Reading an antibody interface with Salmonella beta-glucosidase

A tyrosine stood out on one strand of the target, a beta-glucosidase sequence from Salmonella enterica that may represent a single domain. With a phenylalanine beside it and glutamates on either side, it offered an antibody Fv aromatic surface, backbone hydrogen bonds and nearby charge. All structures and binding effects described here came from computational prediction, not from laboratory measurement.

Target sequence: MKEFNLPKLPDNYRWGAETYFEFDESGGFQAPDGFAIKTVDMEKKVAICVPFQTCINGTWVTFSTK

Starting Fv: VH: QVQLQESGPGLVKPSETLSLTCTVSGGSIDDYYWSWVRQPPGKGLEWIGYIWDLGNTDYNPSLKSRLTISVDMSKSQFSLTLSSATAADTAVYYCARNNSEVSPGIPDYWGQGTLVTVSS VL: DIVMTQSPLSLPVTPGEPASISCRSSQSPNEKFRNIDLAWYLQKPGQSPQLLIYLRSKRASGVPDRFSGSGSGTDFTLKISRVEAEDVGVYYCMQGFAETVTFGQGTRLEIK

Modelled complex:
Amino acid sequence: MKEFNLPKLPDNYRWGAETYFEFDESGGFQAPDGFAIKTVDMEKKVAICVPFQTCINGTWVTFSTK
Amino acid sequence: QVQLQESGPGLVKPSETLSLTCTVSGGSIDDYYWSWVRQPPGKGLEWIGYIWDLGNTDYNPSLKSRLTISVDMSKSQFSLTLSSATAADTAVYYCARNNSEVSPGIPDYWGQGTLVTVSS
Amino acid sequence: DIVMTQSPLSLPVTPGEPASISCRSSQSPNEKFRNIDLAWYLQKPGQSPQLLIYLRSKRASGVPDRFSGSGSGTDFTLKISRVEAEDVGVYYCMQGFAETVTFGQGTRLEIK
């Protein structure tokens, strides 16, 4: 299992709750848009990702570039 | 061994604030996700919300406007308040923890639950 | 909001026979990726819920291998290969996708 350090975020941003994804070995794992990788388990082929979120009008929303 | 124990008043009057505390023993509160789930008598489970990193919360949208979840690290406790209680809030309330093998939205270790009745 | 719909709601079973419980989500949790934050719980009479299956198909510690989980897209299944008397209770599916958690309405498993 490999862990990644997440950068500290300014006050109006946060890393949201962890989300689990399956992946295929053939190309490795790339996190979905708006997510960063927190851990990767190459044996179980599971990644834990966290959404990059911003607070809009008191509600945390996952930032998406698309 | 981690143990979770819910505590608080079993009877709450309508329009008052429902308050519960979960005491965590045998483990550390600062690296986990801590959940509240409730079950009205004879009915199914309803997620209330969770807290992680001593302050990040996600709440059930239907409860969000009345709901606060917080952590007191010095007492090893996390708490639930639900303002403007109604009869619909009558339920068994469970606190729960994720462990390292499951996702943070999926509690795997539960307290025994405590019944809170909202009644005149 | 994601709605989790279980079927059947009541499941009488003869001991030793298989059982199967379906759970359907109103939306795919993440159509671009295979998000697998799906769990199954058993609540035995008078007890707190206990985790059976997490990440769609992984058995929790101490859960017998007669329990298995599967599914894809919006359709998920819990199977019990041979029902035993201690399996009586209410089974809930649960999704933990994104910022919300939603349970199914429950399936009551009873011995005939």
């Amino acid at each position: 299992m490999k862990e990644f350090n997440l950068p500290k975020l300014p006050d109006n941003y946060r890393w949201g709750a962890e989300t689990y994804f399956e992946f295929d070995e053939s190309g490795g794992f790339q996190a979905p848009d708006g997510f960063a990788i927190k851990t990767v388990d190459m044996e179980k082929k599971v990644a834990i990702c966290v959404p990059f979120q911003t607070c809009i009008n008191g509600t945390w929303v996952t930032f998406s570039t698309k | 061994q981690v143990q979770l124990q819910e505590s608080g008043p079993g009877l709450v009057k309508p329009s008052e604030t429902l308050s519960l505390t979960c005491t965590v023993s045998g483990g550390s509160i600062d690296d986990y996700y801590w959940s509240w789930v409730r079950q009205p008598p004879g009915k199914g489970l309803e997620w209330i919300g969770y807290i992680w990193d001593l302050g990040n919360t996600d709440y059930n949208p239907s409860l969000k406007s009345r709901l606060t979840i917080s952590v007191d690290m010095s007492k090893s406790q996390f708490s639930l308040t639900l303002s403007s209680a109604t009869a619909a809030d009558t339920a068994v309330y469970y606190c729960a923890r994720n462990n390292s093998e499951v996702s943070p939205g999926i509690p795997d270790y539960w307290g025994q639950g405590t019944l809170v009745t909202v009644s005149s | 909001d994601i709605v989790m719909t279980q079927s059947p709601l009541s499941l009488p079973v003869t001991p030793g026979e298989p059982a199967s419980i379906s759970c359907r989500s109103s939306q795919s949790p993440n159509e671009k990726f295979r998000n697998i934050d799906l769990a199954w719980y058993l609540q035995k009479p008078g007890q707190s819920p206990q985790l059976l299956i997490y990440l769609r198909s992984k058995r929790a510690s101490g859960v017998p291998d007669r329990f298995s989980g599967s599914g894809s897209g919006t359709d998920f299944t819990l199977k019990i290969s041979r029902v035993e008397a201690e399996d009586v209770g209410v089974y809930y599916c649960m999704q933990g996708f994104a910022e919300t958690v939603t349970f199914g309405q429950g399936t009551r498993l009873e011995i005939k």

Binder residues carry H: for the heavy chain or L: for the light chain, target residues have no prefix, and numbering is sequential along each chain. At the start, the tyrosine, Y20, lay against H:S103, H:P104, L:D37 and L:L55. Heavy-chain aromatics surrounded A17, H:D58 paired with R14, and L:R34 and L:R56 paired with E22. Each variant was compared with the parent sequence, meaning the best design up to that point.

Introduced into the binder, L:E99→N gave an improved predicted affinity. In CDR-L3, the glutamate had hydrogen-bonded to Q53 and T62, whereas asparagine bonded to the W60 backbone. Framework residue H:K64 also reached G58 and T59, and L:N35 bonded to the Y20 backbone. The swap was carried forward.

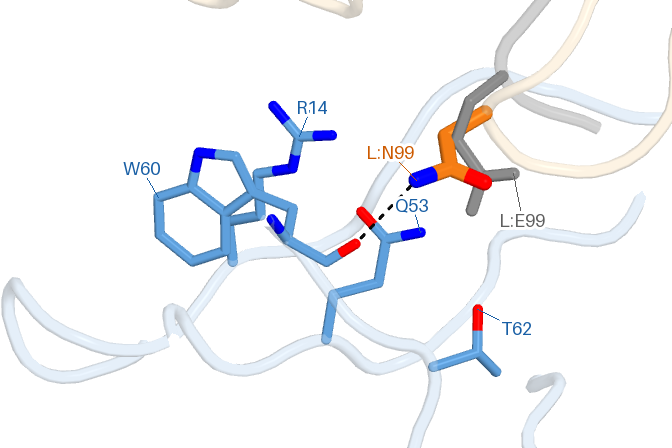
L:E99→N, with the old side chain gray, the new one orange, and target residues R14, Q53, W60 and T62 blue. In every panel, a dashed line is a polar contact in that particular model; the text counts only contacts that most of the models share.

Made together in the parent sequence, L:R34→A and L:L55→V produced a loss in predicted binding. The CDR-L1 arginine had packed against E22, paired with its backbone and formed a salt bridge with D24, while alanine held no lasting contact. The CDR-L2 valine still met Y20 and added E22. Losing the arginine was the likelier cause, though neither swap was isolated, and both were dropped.

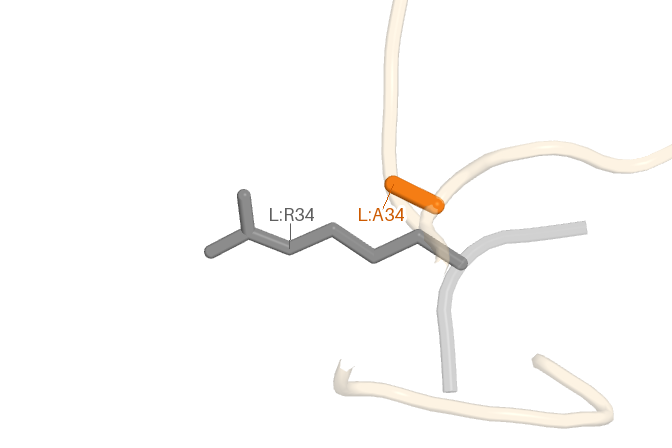
L:R34→A, with the old binder laid onto the new pose and no target residue near enough to draw.

With L:N99→D, the complex was expected to form less readily. Aspartate only grazed W60 and lost the backbone hydrogen bond. An amide can donate such a bond and a carboxylate cannot, which may explain why asparagine outperformed both acids here. It stayed.

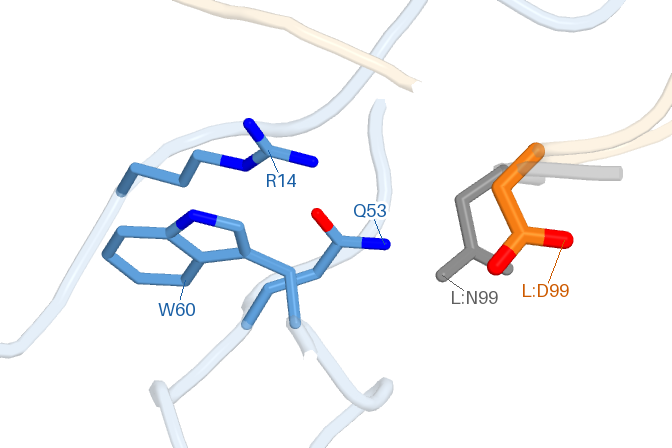
L:N99→D beside R14, Q53 and W60.

In modelled binding, the variant combining H:P104→S and L:F33→V was improved. In CDR-H3, serine lay against Y20 where proline had met E18, and its neighbor H:S103 gained hydrogen bonds to E18 and Y20, perhaps because the loop was freer. In CDR-L1, valine kept F21 and P32 and added F29. The credit could not be divided, and both swaps entered the parent sequence.

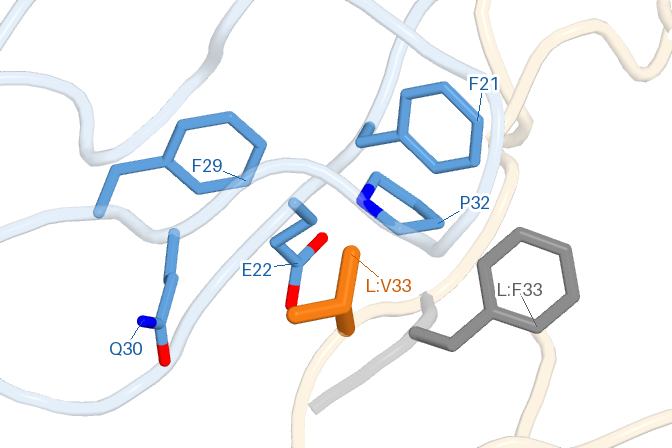
L:F33→V among F21, E22, F29, Q30 and P32.

Introducing H:Y33→L and H:D58→Y gave a severely compromised predicted affinity. The CDR-H1 tyrosine had rested on A17 and bonded to the E18 backbone, and the CDR-H2 aspartate had formed the salt bridge with R14. The swaps removed a hydroxyl and a charge, but no reliable pose emerged to show the consequences. The pair was discarded.

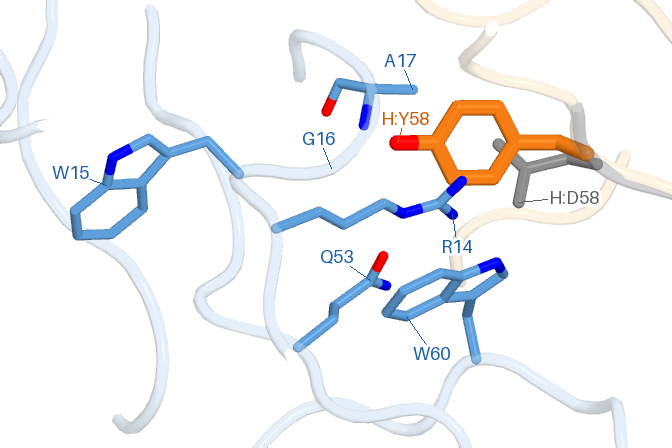
H:D58→Y laid onto the earlier design's pose, near R14, W15, G16, A17, Q53 and W60.

In the parent sequence, L:I36→F produced a loss in computed binding. This CDR-L1 isoleucine had paired backbones with Y20 and nestled among Y20, F21, E22 and V46. Phenylalanine retained only F21, suggesting that the ring fitted the space poorly, and it was not kept.

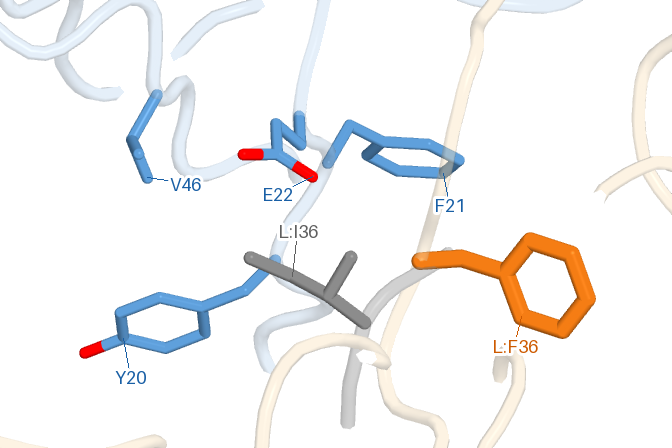
L:I36→F beside Y20, F21, E22 and V46.

After H:W52→F, the complex was predicted to form about as readily. Either CDR-H2 ring covered G16 and A17, so the smaller aromatic apparently sufficed against these small residues. Tryptophan was retained.

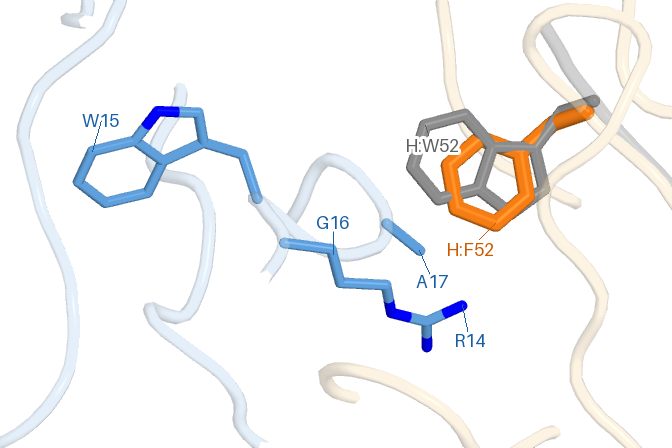
H:W52→F beside R14, W15, G16 and A17.

Binding-wise, the variant with H:Y33→I and L:V33→I was predicted to be greatly impaired. It could not be placed on the target with confidence. Removing the tyrosine that met A17 and E18 was a more drastic change than enlarging the valine against F21, F29 and P32, but neither swap was tested alone. Both were dropped.

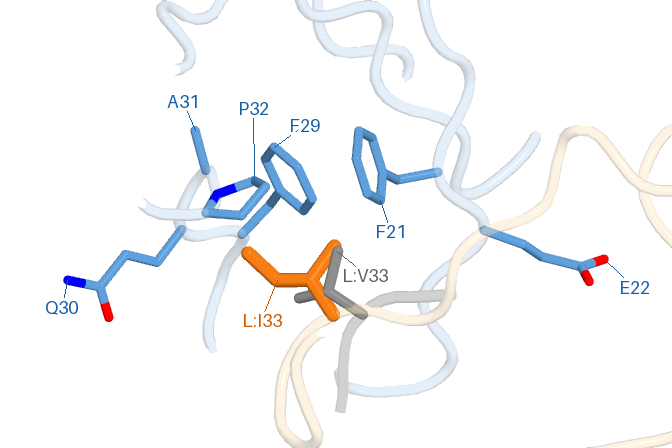
L:V33→I near F21, E22, F29, Q30, A31 and P32.

Introduced together, H:S103→A and L:K32→H left predicted affinity about the same. Alanine traded the serine's hydrogen bonds to E18 and Y20 for packing against Y20, while histidine, like lysine, merely brushed the stretch from E22 to D24. Those hydrogen bonds therefore seemed replaceable. Neither swap was adopted.

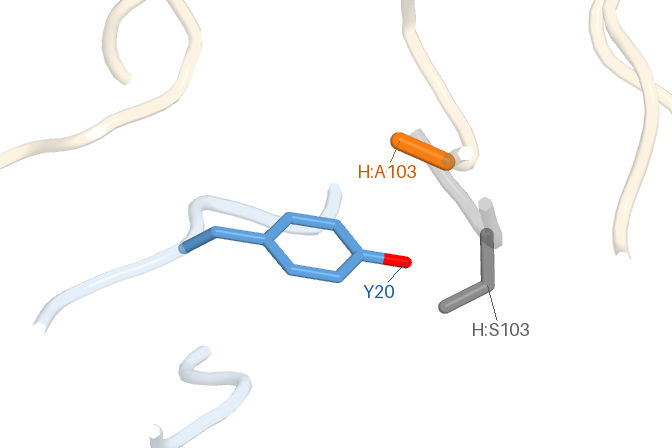
H:S103→A beside Y20, with the old binder laid onto the new pose.

Placed in the parent sequence, L:N35→T produced a loss in modelled binding. Like asparagine, threonine at this CDR-L1 position bonded to the Y20 backbone and touched F21, so the contacts did not explain the result. Asparagine stayed.

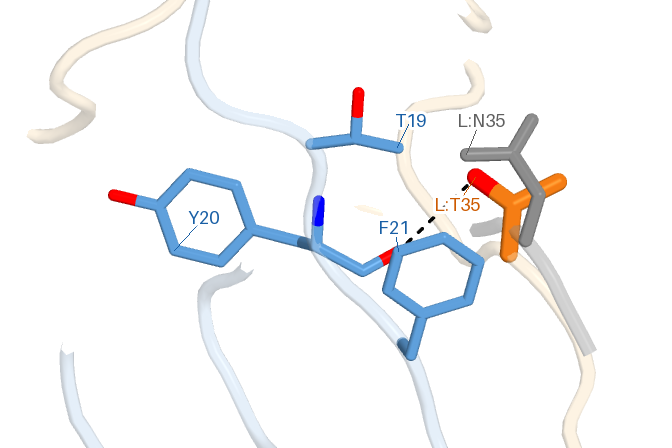
L:N35→T beside T19, Y20 and F21.

When the binder underwent H:D58→Y alone, the complex was expected to form far less readily. No dependable pose was found, and the swap was rejected. It was thus sufficient for a loss like that seen when it accompanied H:Y33→L, probably because a bulky neutral ring could not replace the charge facing R14.

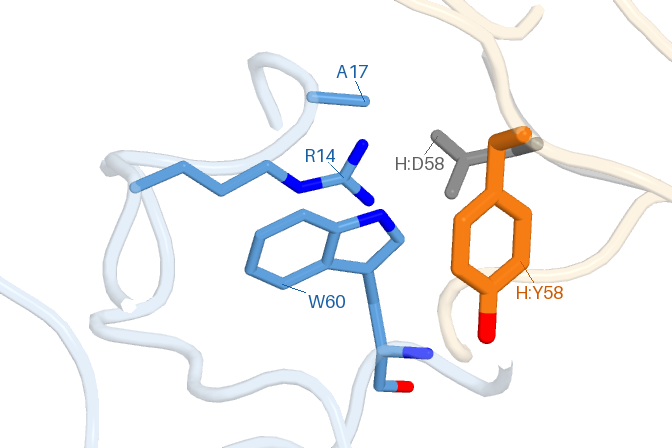
H:D58→Y laid onto the earlier design's pose, near R14, A17 and W60.

In predicted binding, the L:N30→F variant was improved. The CDR-L1 asparagine had made no consistent contact, whereas phenylalanine settled against F21 and P32. Covering this nonpolar patch plausibly outweighed the loss of a backbone hydrogen bond between L:A98 and T19. The swap joined the parent sequence.

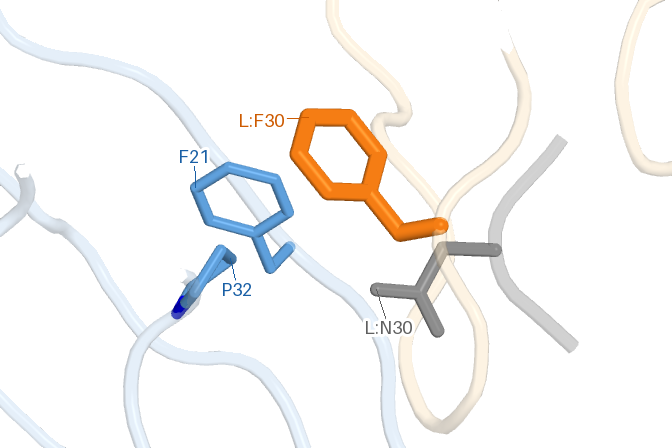
L:N30→F beside F21 and P32.

Introduced into the binder, L:I36→V gave a sharply reduced computed affinity. Valine preserved the backbone pairing with Y20 and touched Y20, F21 and E22, but no longer reached V46, and L:F97 lost T19. The extra carbon of isoleucine seemed to matter for filling this space, and the parent sequence stood.

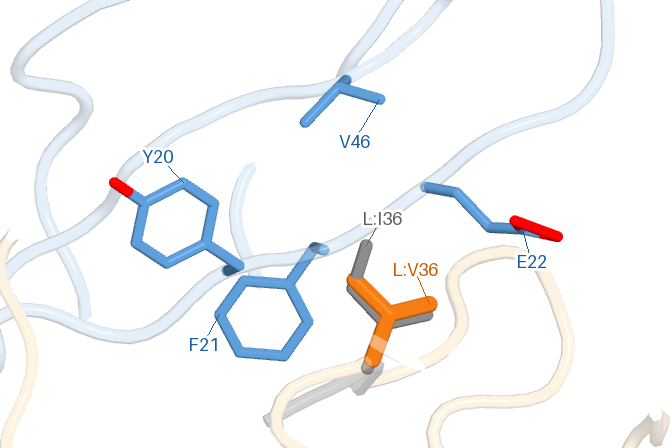
L:I36→V beside Y20, F21, E22 and V46.

In the parent sequence, L:N35→Q produced a predicted loss in binding. The longer amide lay against T19 and F21 without bonding to the Y20 backbone. L:F97 also left T19 and F35, although L:F30 gained F35. Disturbed packing nearby may have contributed, and the swap was dropped.

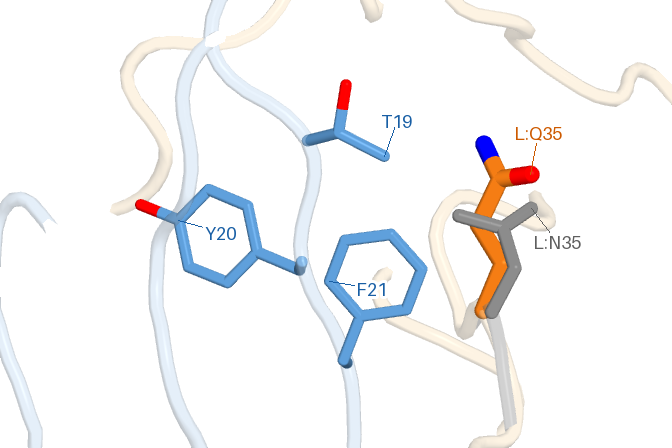
L:N35→Q beside T19, Y20 and F21.

With L:I36→T, the complex was predicted to form much less readily. Threonine kept the backbone bond and touched F21 and E22, but gave up packing against Y20 and V46. A shorter, polar side chain apparently suited these nonpolar surfaces poorly, and isoleucine remained.

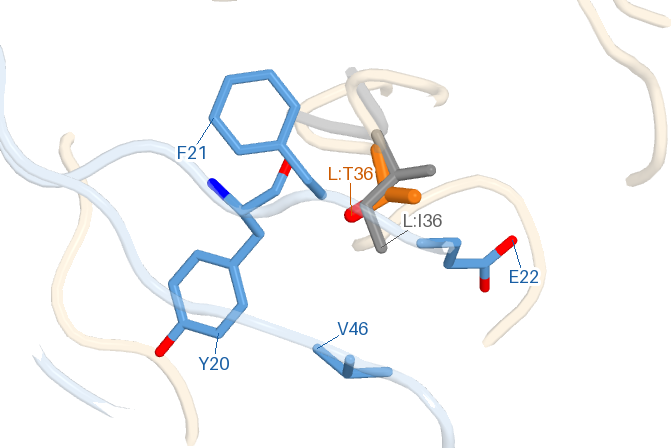
L:I36→T beside Y20, F21, E22 and V46.

In computed binding, the L:D37→E variant was strongly impaired. Both acids at this CDR-L1 position lay against T19 and Y20 and bonded to the Y20 backbone, but with glutamate L:I36 lost E22 and L:F97 lost F35. The added length may have displaced its neighbors, though these shifts hardly explained so large an effect. Aspartate was kept.

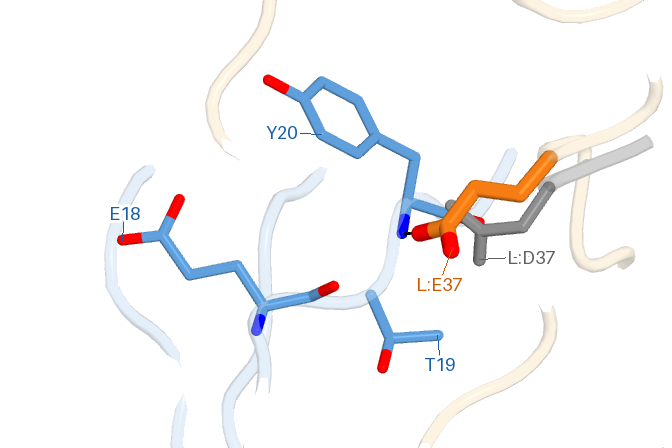
L:D37→E beside E18, T19 and Y20.

Introducing L:N35→F gave a compromised predicted affinity. The ring met T19 and F21 but could not bond to the Y20 backbone. Farther off, L:N99 moved from W60 to G16 and A17, and H:T57 lost its bond to R14, suggesting a wider shift of the interface. The swap was set aside.

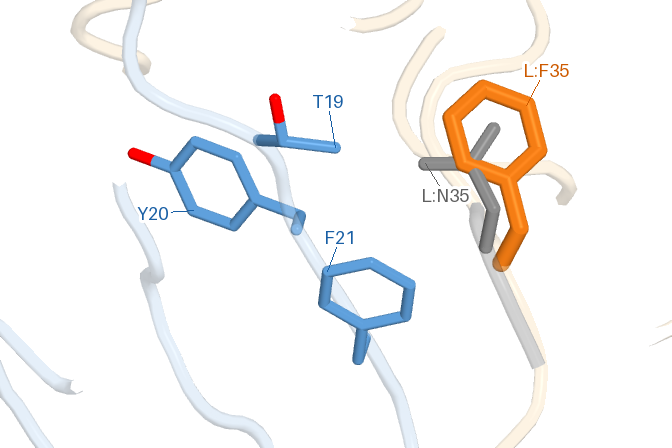
L:N35→F beside T19, Y20 and F21.

Introduced into the parent sequence, L:N35→L produced essentially no net change in predicted binding. Leucine kept F21 without the Y20 bond, L:N99 moved toward G16 and A17, and heavy-chain contacts to R14, A17 and E18 were lost. The contacts did not explain this tolerance. Since threonine had kept the Y20 bond and fared worse, that bond alone could not account for the position's preferences. Asparagine was retained.

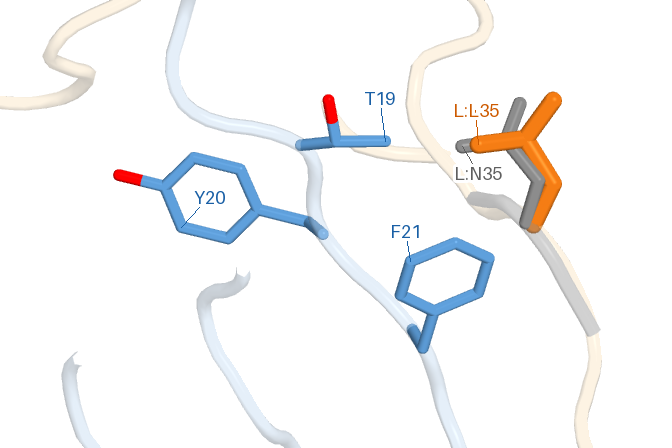
L:N35→L beside T19, Y20 and F21.

The best design overall carried H:P104→S, L:N30→F, L:F33→V and L:E99→N. It was predicted to bind far better than the start, with moderate confidence in the modelled interface.

Final Fv: VH: QVQLQESGPGLVKPSETLSLTCTVSGGSIDDYYWSWVRQPPGKGLEWIGYIWDLGNTDYNPSLKSRLTISVDMSKSQFSLTLSSATAADTAVYYCARNNSEVSSGIPDYWGQGTLVTVSS VL: DIVMTQSPLSLPVTPGEPASISCRSSQSPFEKVRNIDLAWYLQKPGQSPQLLIYLRSKRASGVPDRFSGSGSGTDFTLKISRVEAEDVGVYYCMQGFANTVTFGQGTRLEIK

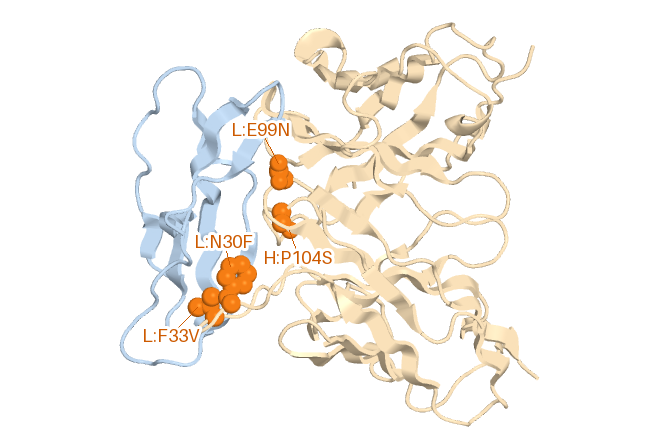
The whole final complex, with the target pale blue, the binder pale orange and side chains that differ from the start as orange spheres.

The predictions favored a binder that laid CDR-L1 along the target strand from T19 to E22 with closely fitted side chains. That meant isoleucine at L:36, the only residue tried there that reached V46, the short aspartate at L:37, and probably arginine at L:34 facing E22 and D24. The patch around F21 and P32 favored phenylalanine at L:30, while valine at L:33 and serine at H:104 were supported as a pair. Elsewhere, the models preferred aspartate at H:58 opposite R14 and a neutral amide at L:99 beside W60. They accepted tryptophan or phenylalanine at H:52, and asparagine or leucine at L:35.

The changes to avoid, by these predictions, were shrinking or enlarging L:I36, lengthening L:D37, putting tyrosine at H:58, placing an acid at L:99, and using threonine, glutamine or phenylalanine at L:35. Keeping H:Y33 against A17 and E18 also looked prudent, although that evidence came only from paired swaps.